Mutating an antibody Fv against a PRC-barrel protein

The target was a PRC-barrel domain containing protein from Nitrospina sp.

Target sequence: MTPSPLLYIKDNIYNLRALDRIVGGYLYDSMNDEVGRVKGLMVEPETYRTRYLVYVNGGMMFTEGKIIILPREMYDPIDSARIKSSKKRESIQQAPSPRDFDHLTREDEMLILGYFDLKPYWDTETNESLAL

Starting Fv, numbered sequentially along each chain: VH: DVQLQESGPSLVKPSQTLSLTCSVTGDTSRDDEWSWIRKFPGNRLEYMGYVNIKGKTNYNPSLKSRISITRDTSKNQYYLDLNSVTTEDTATYYCANGDLSYWGQGTLVTVSA VL: DIVLTQSPATLSVTPGNSVSLSCRASQSISLYLHWYQQKSHESPRLLIKYAQLLQSGIPSRFSGSGSGTDFTLSINSVETEDFGMYFCQQSKSYPWTFGGGTKLEIK

Folding the sequences together gives this model.
């Protein structure tokens, strides 16, 4: 298992682009149903480029919540408080979760990205994913 | 929906160039690469190579001096040229997208005198 | 090149029984292993990508497991439509390679 090099960011730090400062905001699905509150971001170590948002699904009185890691390609920030996904809540909720969030692996990322029909971004030889 | 269709001659003589066309229809907005694969008699599959939307190619080293994969984006067509064929190039030829999730129907090419 | 060795070469099974097909890589390919089905006179159909992700439209009786060098495709309660060839394919390193295939046939 290969450790993921990404950093987990739980605060809206200035190293992030302004549009990516969404921690504490709410994620909505394609039908405008609330999905969950953004707990943090997984970002590239050098550039602070956001690769995923992280939220916890569920987590009632006697049940543990499920950590969901949603790829950047699957959502658009409207503002710091509201983030919209093109996916339905049920589809997002069924995404693979990492086995151990504290030790995220590239294999965990491959399964998450593959579930959403995305290629592993580290396999591309160019930076075409930088649309700005 | 994406559809791929291979076309070209079914019989090629040794030493000639095998030339095939892959015609692509449907929504290709998510596809950056187009691949050629062949299946030999006896069920052996060989990945031949790809061309991407920027024209970059990557060829199986076993074919690198003989293979050319090109494109015409205005026609949504992708072309395979394999030079100096022998009877060992007899196979069913497929085109597919970059991650091989969509395949054409395949076209059998026989190399025979 | 990365060699993928599939076993057995032929697997005879009575419909309703479960089977497992093996694919072994000559070096670690992480989860870069994909499974295809090819029936007579048809193109290959992607069943599973990244060792375990079942593709849309594929029956839930198919599943995949493994990582690194040892991979398994499992078919729970084989149906008559499942007979045909099964290939594994690696996408870790170019050139991409396929296994020699397993023929699943009626017993």
């Amino acid at each position: 298992m290969t450790p993921s090099p990404l950093l987990y960011i739980k605060d809206n730090i200035y190293n992030l682009r302004a549009l990516d400062r969404i921690v504490g905001g709410y994620l909505y699905d394609s039908m405008n149903d609330e999905v969950g509150r953004v707990k943090g971001l997984m970002v590239e170590p050098e550039t602070y480029r956001t690769r995923y948002l992280v939220y916890v699904n569920g987590g009632m009185m006697f049940t543990e919540g499920k950590i969901i890691i949603l790829p950047r390609e699957m959502y658009d920030p409207i503002d710091s408080a509201r983030i919209k996904s093109s996916k339905k809540r049920e589809s997002i909720q069924q995404a693979p979760s990492p086995r151990d969030f504290d030790h995220l692996t590239r294999e965990d990322e491959m399964l998450i990205l593959g579930y959403f029909d995305l290629k592993p971004y580290w396999d591309t030889e160019t930076n075409e994913s930088l649309a700005l | 929906d994406v559809q791929l269709q291979e076309s070209g001659p079914s019989l090629v003589k040794p030493s000639q160039t095998l030339s095939l066309t892959c015609s692509v229809t449907g929504d290709t907005s998510r596809d950056d690469e187009w691949s050629w694969i062949r299946k030999f008699p006896g069920n052996r599959l060989e990945y031949m190579g790809y061309v991407n939307i920027k024209g970059k190619t990557n060829y199986n080293p076993s074919l690198k001096s003989r293979i050319s994969i090109t494109r015409d984006t205005s026609k949504n067509q992708y072309y395979l040229d394999l030079n100096s064929v022998t009877t060992e190039d007899t196979a069913t030829y497929y085109c597919a997208n970059g991650d091989l999730s969509y395949w054409g129907q395949g076209t059998l090419v026989t190399v025979s005198a | 090149d990365i060699v993928l060795t599939q076993s057995p070469a032929t697997l005879s099974v009575t419909p309703g029984n479960s089977v497992s097909l093996s694919c072994r890589a000559s070096q670690s390919i992480s989860l870069y292993l994909h499974w295809y089905q090819q029936k007579s006179h048809e193109s290959p159909r992607l069943l599973i990508k990244y060792a375990q992700l079942l593709q849309s439209g594929i029956p839930s009786r198919f599943s995949g497991s493994g990582s690194g060098t040892d991979f398994t495709l499992s078919i729970n309660s084989v149906e008559t439509e499942d007979f045909g060839m099964y290939f594994c394919q690696q996408s870790k390193s170019y050139p991409w390679t396929f296994g020699g295939g397993t023929k699943l046939e009626i017993k």

All structures and binding changes described here were predicted by computation, not measured.

The first candidate carried light-chain L53I, and the predicted binding change was a large decrease. In CDR-L2, the leucine had rested against L111 and G114 on a target helix. With isoleucine, the Fv could not be placed reliably. Isoleucine is just as hydrophobic but branches closer to the backbone, so this spot probably depended on shape. The starting design remained the incumbent, the best so far.

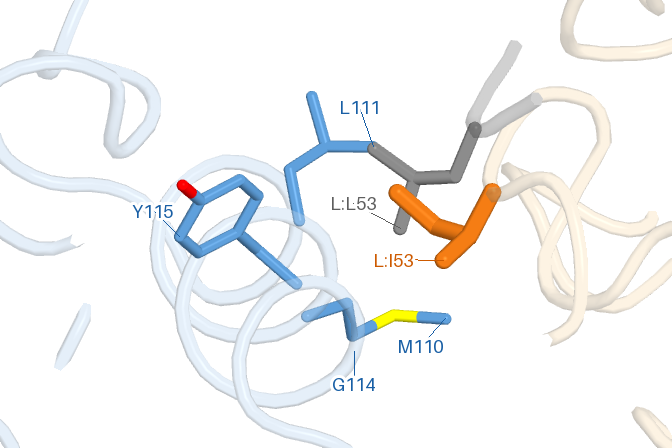
Light-chain L53I beside target M110, L111, G114 and Y115, with the old side chain gray, the new one orange and target residues blue. In every panel, a dashed line is a polar contact in that particular model; only those that persist from model to model count as bonds in the text.

What light-chain L31P and Y32R did to modelled binding was weaken it greatly. In CDR-L1, L31 had covered target E107, M110 and L111, while Y32 had lain against target M110 and D123 and hydrogen-bonded to W122 and D123. No dependable complex emerged. Proline may have distorted the loop, or arginine may have been a poor substitute for the ring.

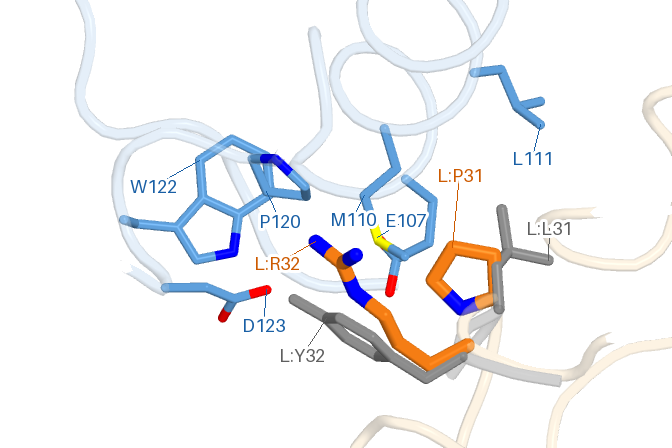
Light-chain L31P and Y32R, laid onto the earlier pose, with target E107, M110, L111, W122 and D123.

Next, heavy-chain D31F with light-chain W96Y raised predicted binding. Neither position, in CDR-H1 and CDR-L3 respectively, touched the target consistently before or after. However, neighbouring heavy-chain D32 gained a salt bridge to target K119, which suggested an indirect effect on loop position. Neither mutation could be credited alone, and both passed into the new incumbent.

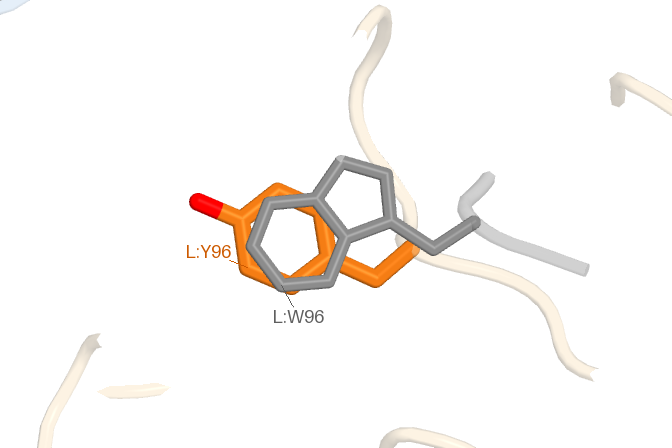
Light-chain W96Y, with no target residue close enough to draw.

For heavy-chain R30N and K54Y, the computed change in binding was a steep drop. R30 in CDR-H1 had only grazed target D117, and asparagine made no lasting contact. K54 in CDR-H2 had brushed target E128, whereas tyrosine packed against it and formed a hydrogen bond. These contacts did not explain the loss.

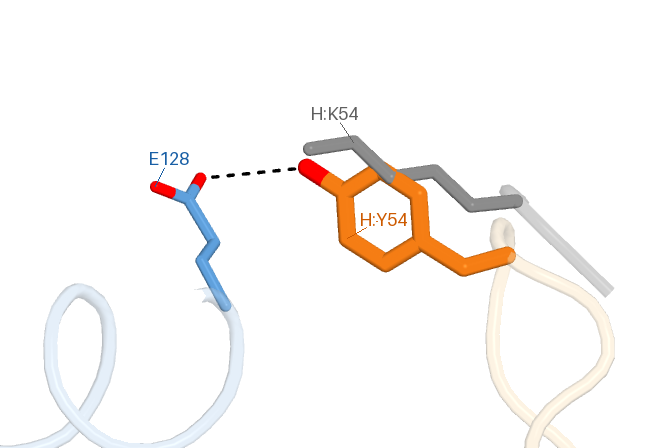
Heavy-chain K54Y beside target E128.

The effect of heavy-chain D32N with light-chain L31F was to weaken predicted binding sharply. The Fv adopted a different pose. Heavy-chain N32, now uncharged, gave up the salt bridge to target K119, instead hydrogen-bonding with target F116 and D117 and lying against D117 and L130. Light-chain F31 kept none of the leucine's hold on the helix. The new contacts apparently could not make up for those lost.

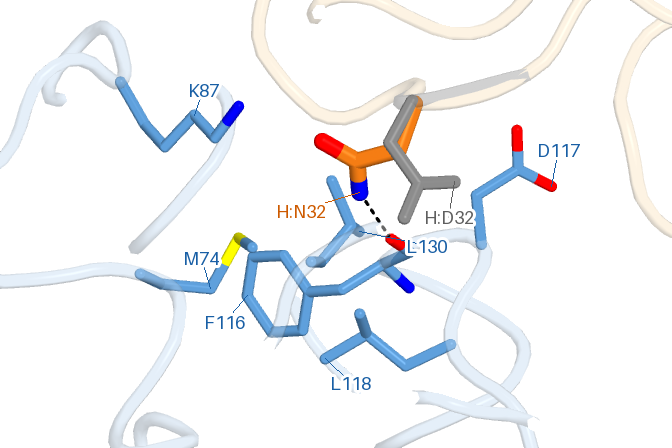
Heavy-chain D32N, with the old binder laid onto the new pose, near target F116, D117, L118 and L130.

Light-chain Y32F and Y50I together lowered expected binding greatly and left the pose uncertain. Phenylalanine lacked the hydroxyl that likely linked Y32 to target W122 and D123. In CDR-L2, isoleucine replaced a ring that had spanned target M110, G114 and P120. Either loss could have been responsible.

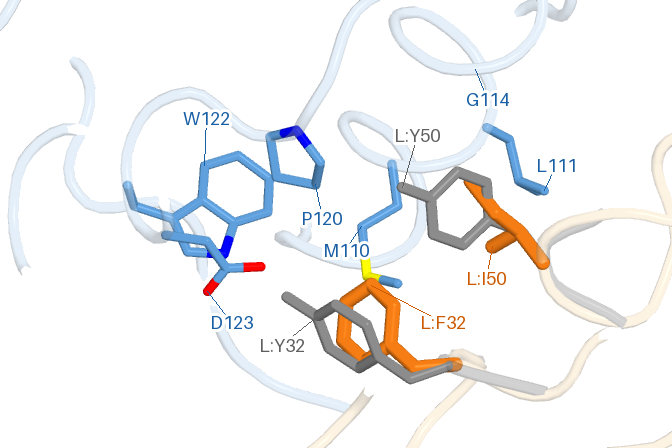
Light-chain Y32F and Y50I, laid onto the earlier pose, with target M110, G114, P120, W122 and D123.

The predicted result for light-chain L31Y alone was a large decrease in binding. The leucine's fit against target E107, M110 and L111 gave way to no trustworthy arrangement. A bulky, rigid ring with a polar tip probably could not sit where the smaller aliphatic side chain had.

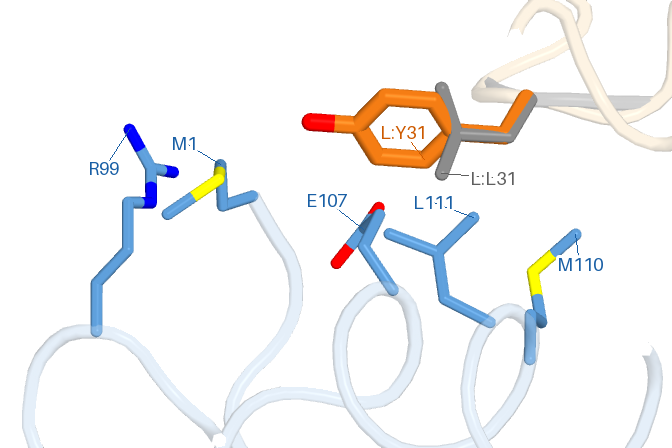
Light-chain L31Y, laid onto the earlier pose, with target R99, E107, M110 and L111.

What heavy-chain D32Y and light-chain L33F did was strengthen modelled binding. The tyrosine traded the salt bridge with target K119 for packing against L130 in the target's C-terminal tail, while light-chain position 33 stayed out of steady contact. As the pose shifted, heavy-chain F31 and D99 reached target L132, and heavy-chain K56 left target A131 to pair with E125. Covering the hydrophobic tail plausibly outweighed the lost charge pair, though neither mutation was tested separately. This candidate became the incumbent.

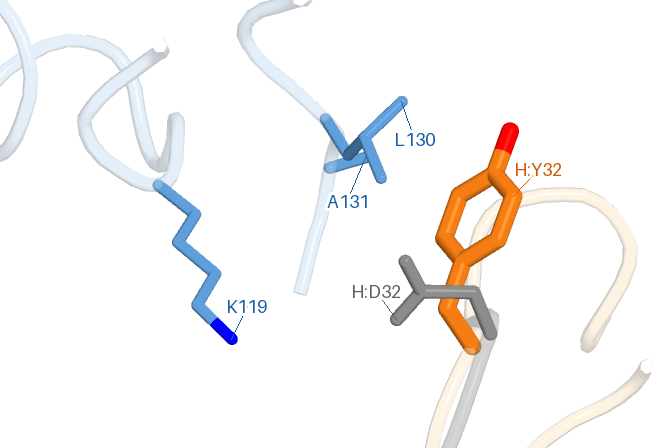
Heavy-chain D32Y beside target K119, L130 and A131.

On that background, heavy-chain F31E with light-chain Q52A lowered predicted binding. Glutamate lost the ring's contact with target L132, and the short alanine lost the glutamine's contact with target L111. The pose moved, bringing heavy-chain K54 onto target L132 but separating heavy-chain K56 and D99 from their partners. Reduced packing at either mutated site could have contributed.

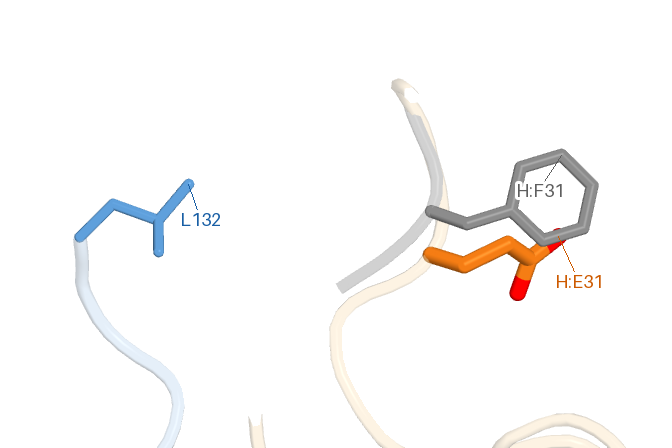
Heavy-chain F31E beside target L132.

Light-chain L31Y was then tried on the current incumbent, and the computed binding change was a large decrease. Once again, replacing the leucine that met target E107, M110 and L111 left no reliable pose. The added tail contacts seemingly could not compensate.

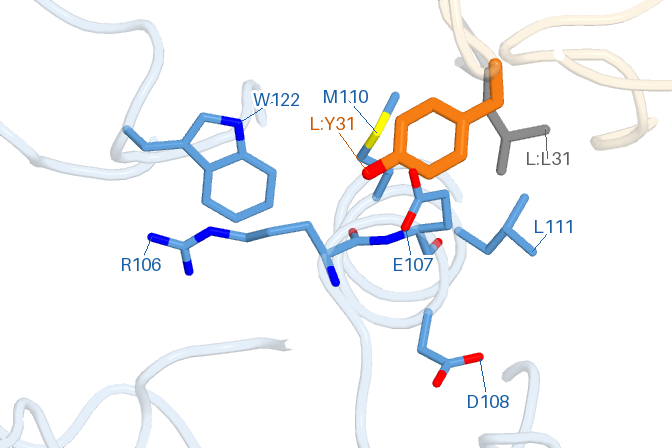
Light-chain L31Y, laid onto the earlier pose, with target R106, E107, D108, M110 and L111.

The effect of heavy-chain R30N and F31N was to leave predicted binding about as it was. The asparagines let go of target A131 and L132 respectively, and in the shifted pose heavy-chain K56 and D99 also lost their contacts. Heavy-chain Y32 moved onto target L132, however, perhaps offsetting the losses. This tolerance hinted that heavy-chain K54Y and light-chain Q52A had mattered in the earlier pairs, although the backgrounds or substitutions differed. The incumbent was kept.

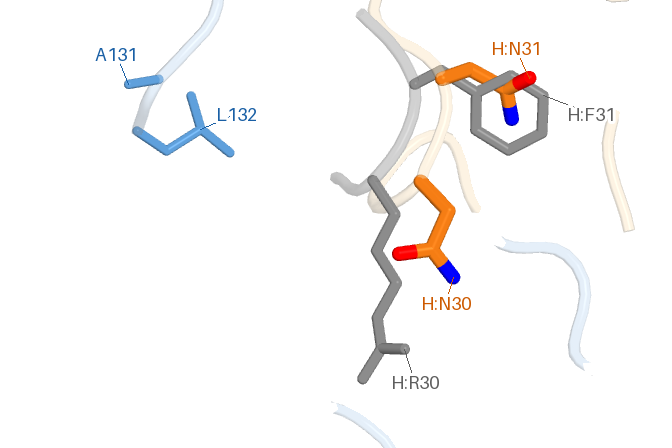
Heavy-chain R30N and F31N beside target A131 and L132.

Light-chain L31F with L53H lowered modelled binding severely, and the complex could not be predicted with confidence. Both leucines had leaned on target L111, with light-chain L53 also covering target G114. Flat rings probably fitted this surface poorly, consistent with the earlier sensitivity of both positions.

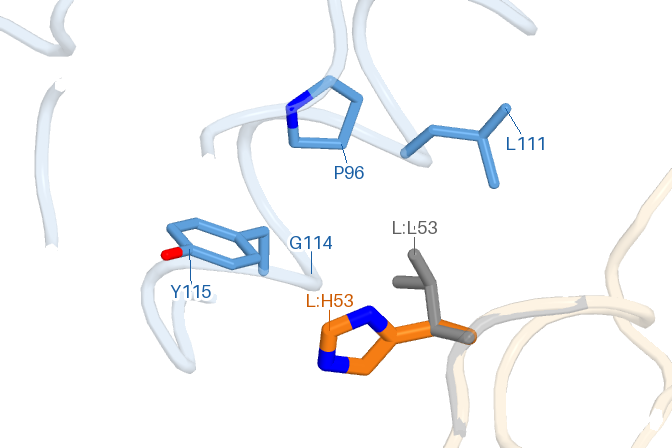
Light-chain L53H, laid onto the earlier pose, with target P96, L111, G114 and Y115.

For light-chain Y32F and Y50R, the expected change was a large fall in binding, again without a settled pose. Both tyrosines had packed against target M110. The mutations removed a hydroxyl near target W122 and D123 and put a flexible, charged side chain where a ring had covered target M110 and G114. Their separate costs remained unknown.

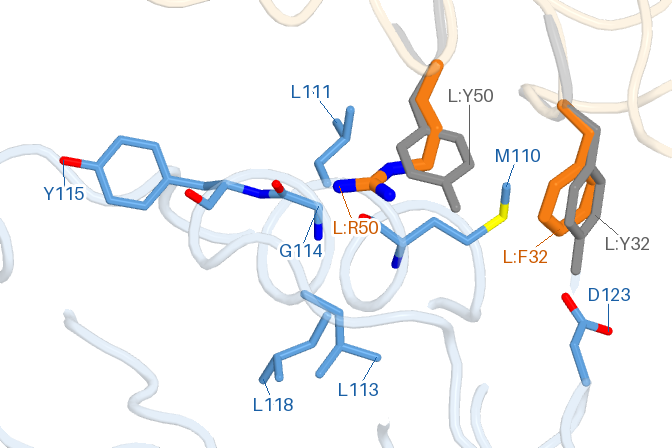
Light-chain Y32F and Y50R, laid onto the earlier pose, with target M110, L111, G114 and D123.

What heavy-chain D99N did to predicted binding was strengthen it. This CDR-H3 residue touched target L132 both before and after. The new contacts came from heavy-chain R30, which gained a salt bridge to target D117, a hydrogen bond to the backbone of L130 and packing against L132. Removing a negative charge while keeping the shape may have helped the end of the target's tail settle against the heavy chain. The mutation joined the incumbent.

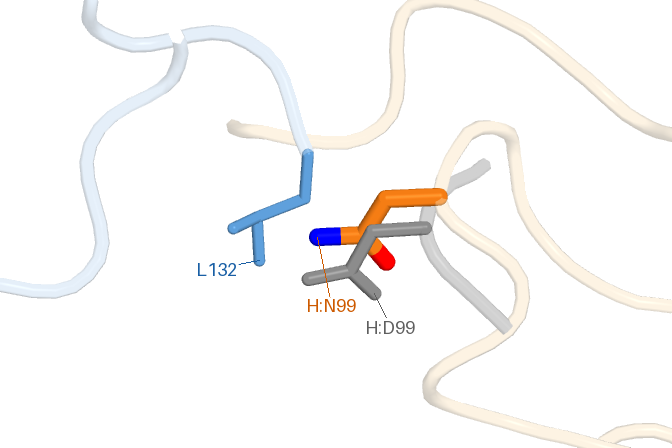
Heavy-chain D99N beside target L132.

Light-chain Y32W lowered computed binding greatly. Tryptophan still met target M110 and also reached P120, but the hydrogen bonds to W122 and D123 disappeared. The pose shifted, and heavy-chain R30 lost its salt bridge to target D117 and its hydrogen bonds to the tail. The larger ring thus appeared to disturb both chains' contacts.

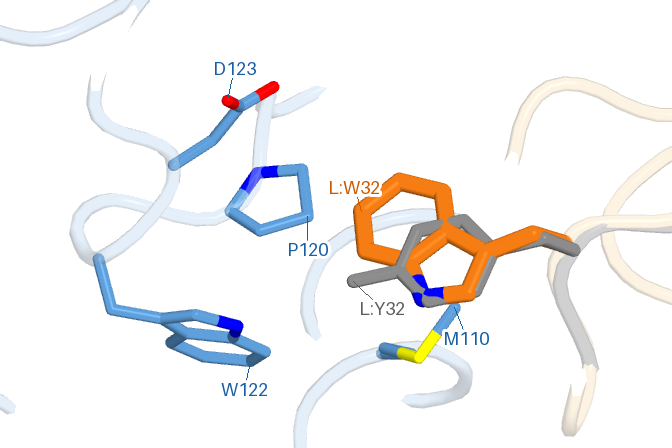
Light-chain Y32W beside target M110, P120, W122 and D123.

The best design overall combined heavy-chain D31F, D32Y and D99N with light-chain L33F and W96Y. It was predicted to bind far better than the start, with a confidently modelled interface.

Final sequence: VH: DVQLQESGPSLVKPSQTLSLTCSVTGDTSRFYEWSWIRKFPGNRLEYMGYVNIKGKTNYNPSLKSRISITRDTSKNQYYLDLNSVTTEDTATYYCANGNLSYWGQGTLVTVSA VL: DIVLTQSPATLSVTPGNSVSLSCRASQSISLYFHWYQQKSHESPRLLIKYAQLLQSGIPSRFSGSGSGTDFTLSINSVETEDFGMYFCQQSKSYPYTFGGGTKLEIK

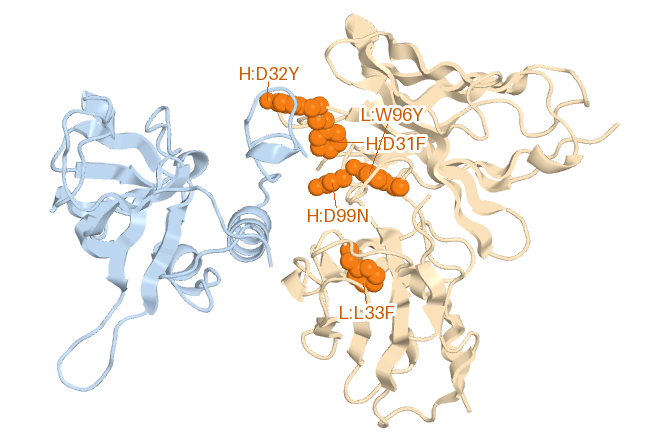
The final complex, with the target pale blue, the binder pale orange and side chains that differ from the start as orange spheres.

Against this target, the predictions favored preserving the light-chain surface that met target E107, M110, L111 and G114. That meant leucines at light-chain 31 and 53, tyrosine at 50, and tyrosine at 32 for its hydrogen bonds to target W122 and D123. Around them, light-chain S30 hydrogen-bonded to target E107, light-chain Q52 covered target L111, and light-chain K49 paired with target D117. Every candidate that altered those leucines or tyrosines fared far worse, so even similar-looking replacements were best avoided.

The predictions left more freedom where the heavy chain met the target's L130 to L132 tail. They favored a neutral asparagine over aspartate at heavy-chain 99, and the best design placed aromatic rings at heavy-chain 31 and 32, although the ring at 31 appeared dispensable. Positive side chains at heavy-chain 30 and 56 complemented target D117 and E125. The predicted gains all came with the light chain's grip on the helix left intact.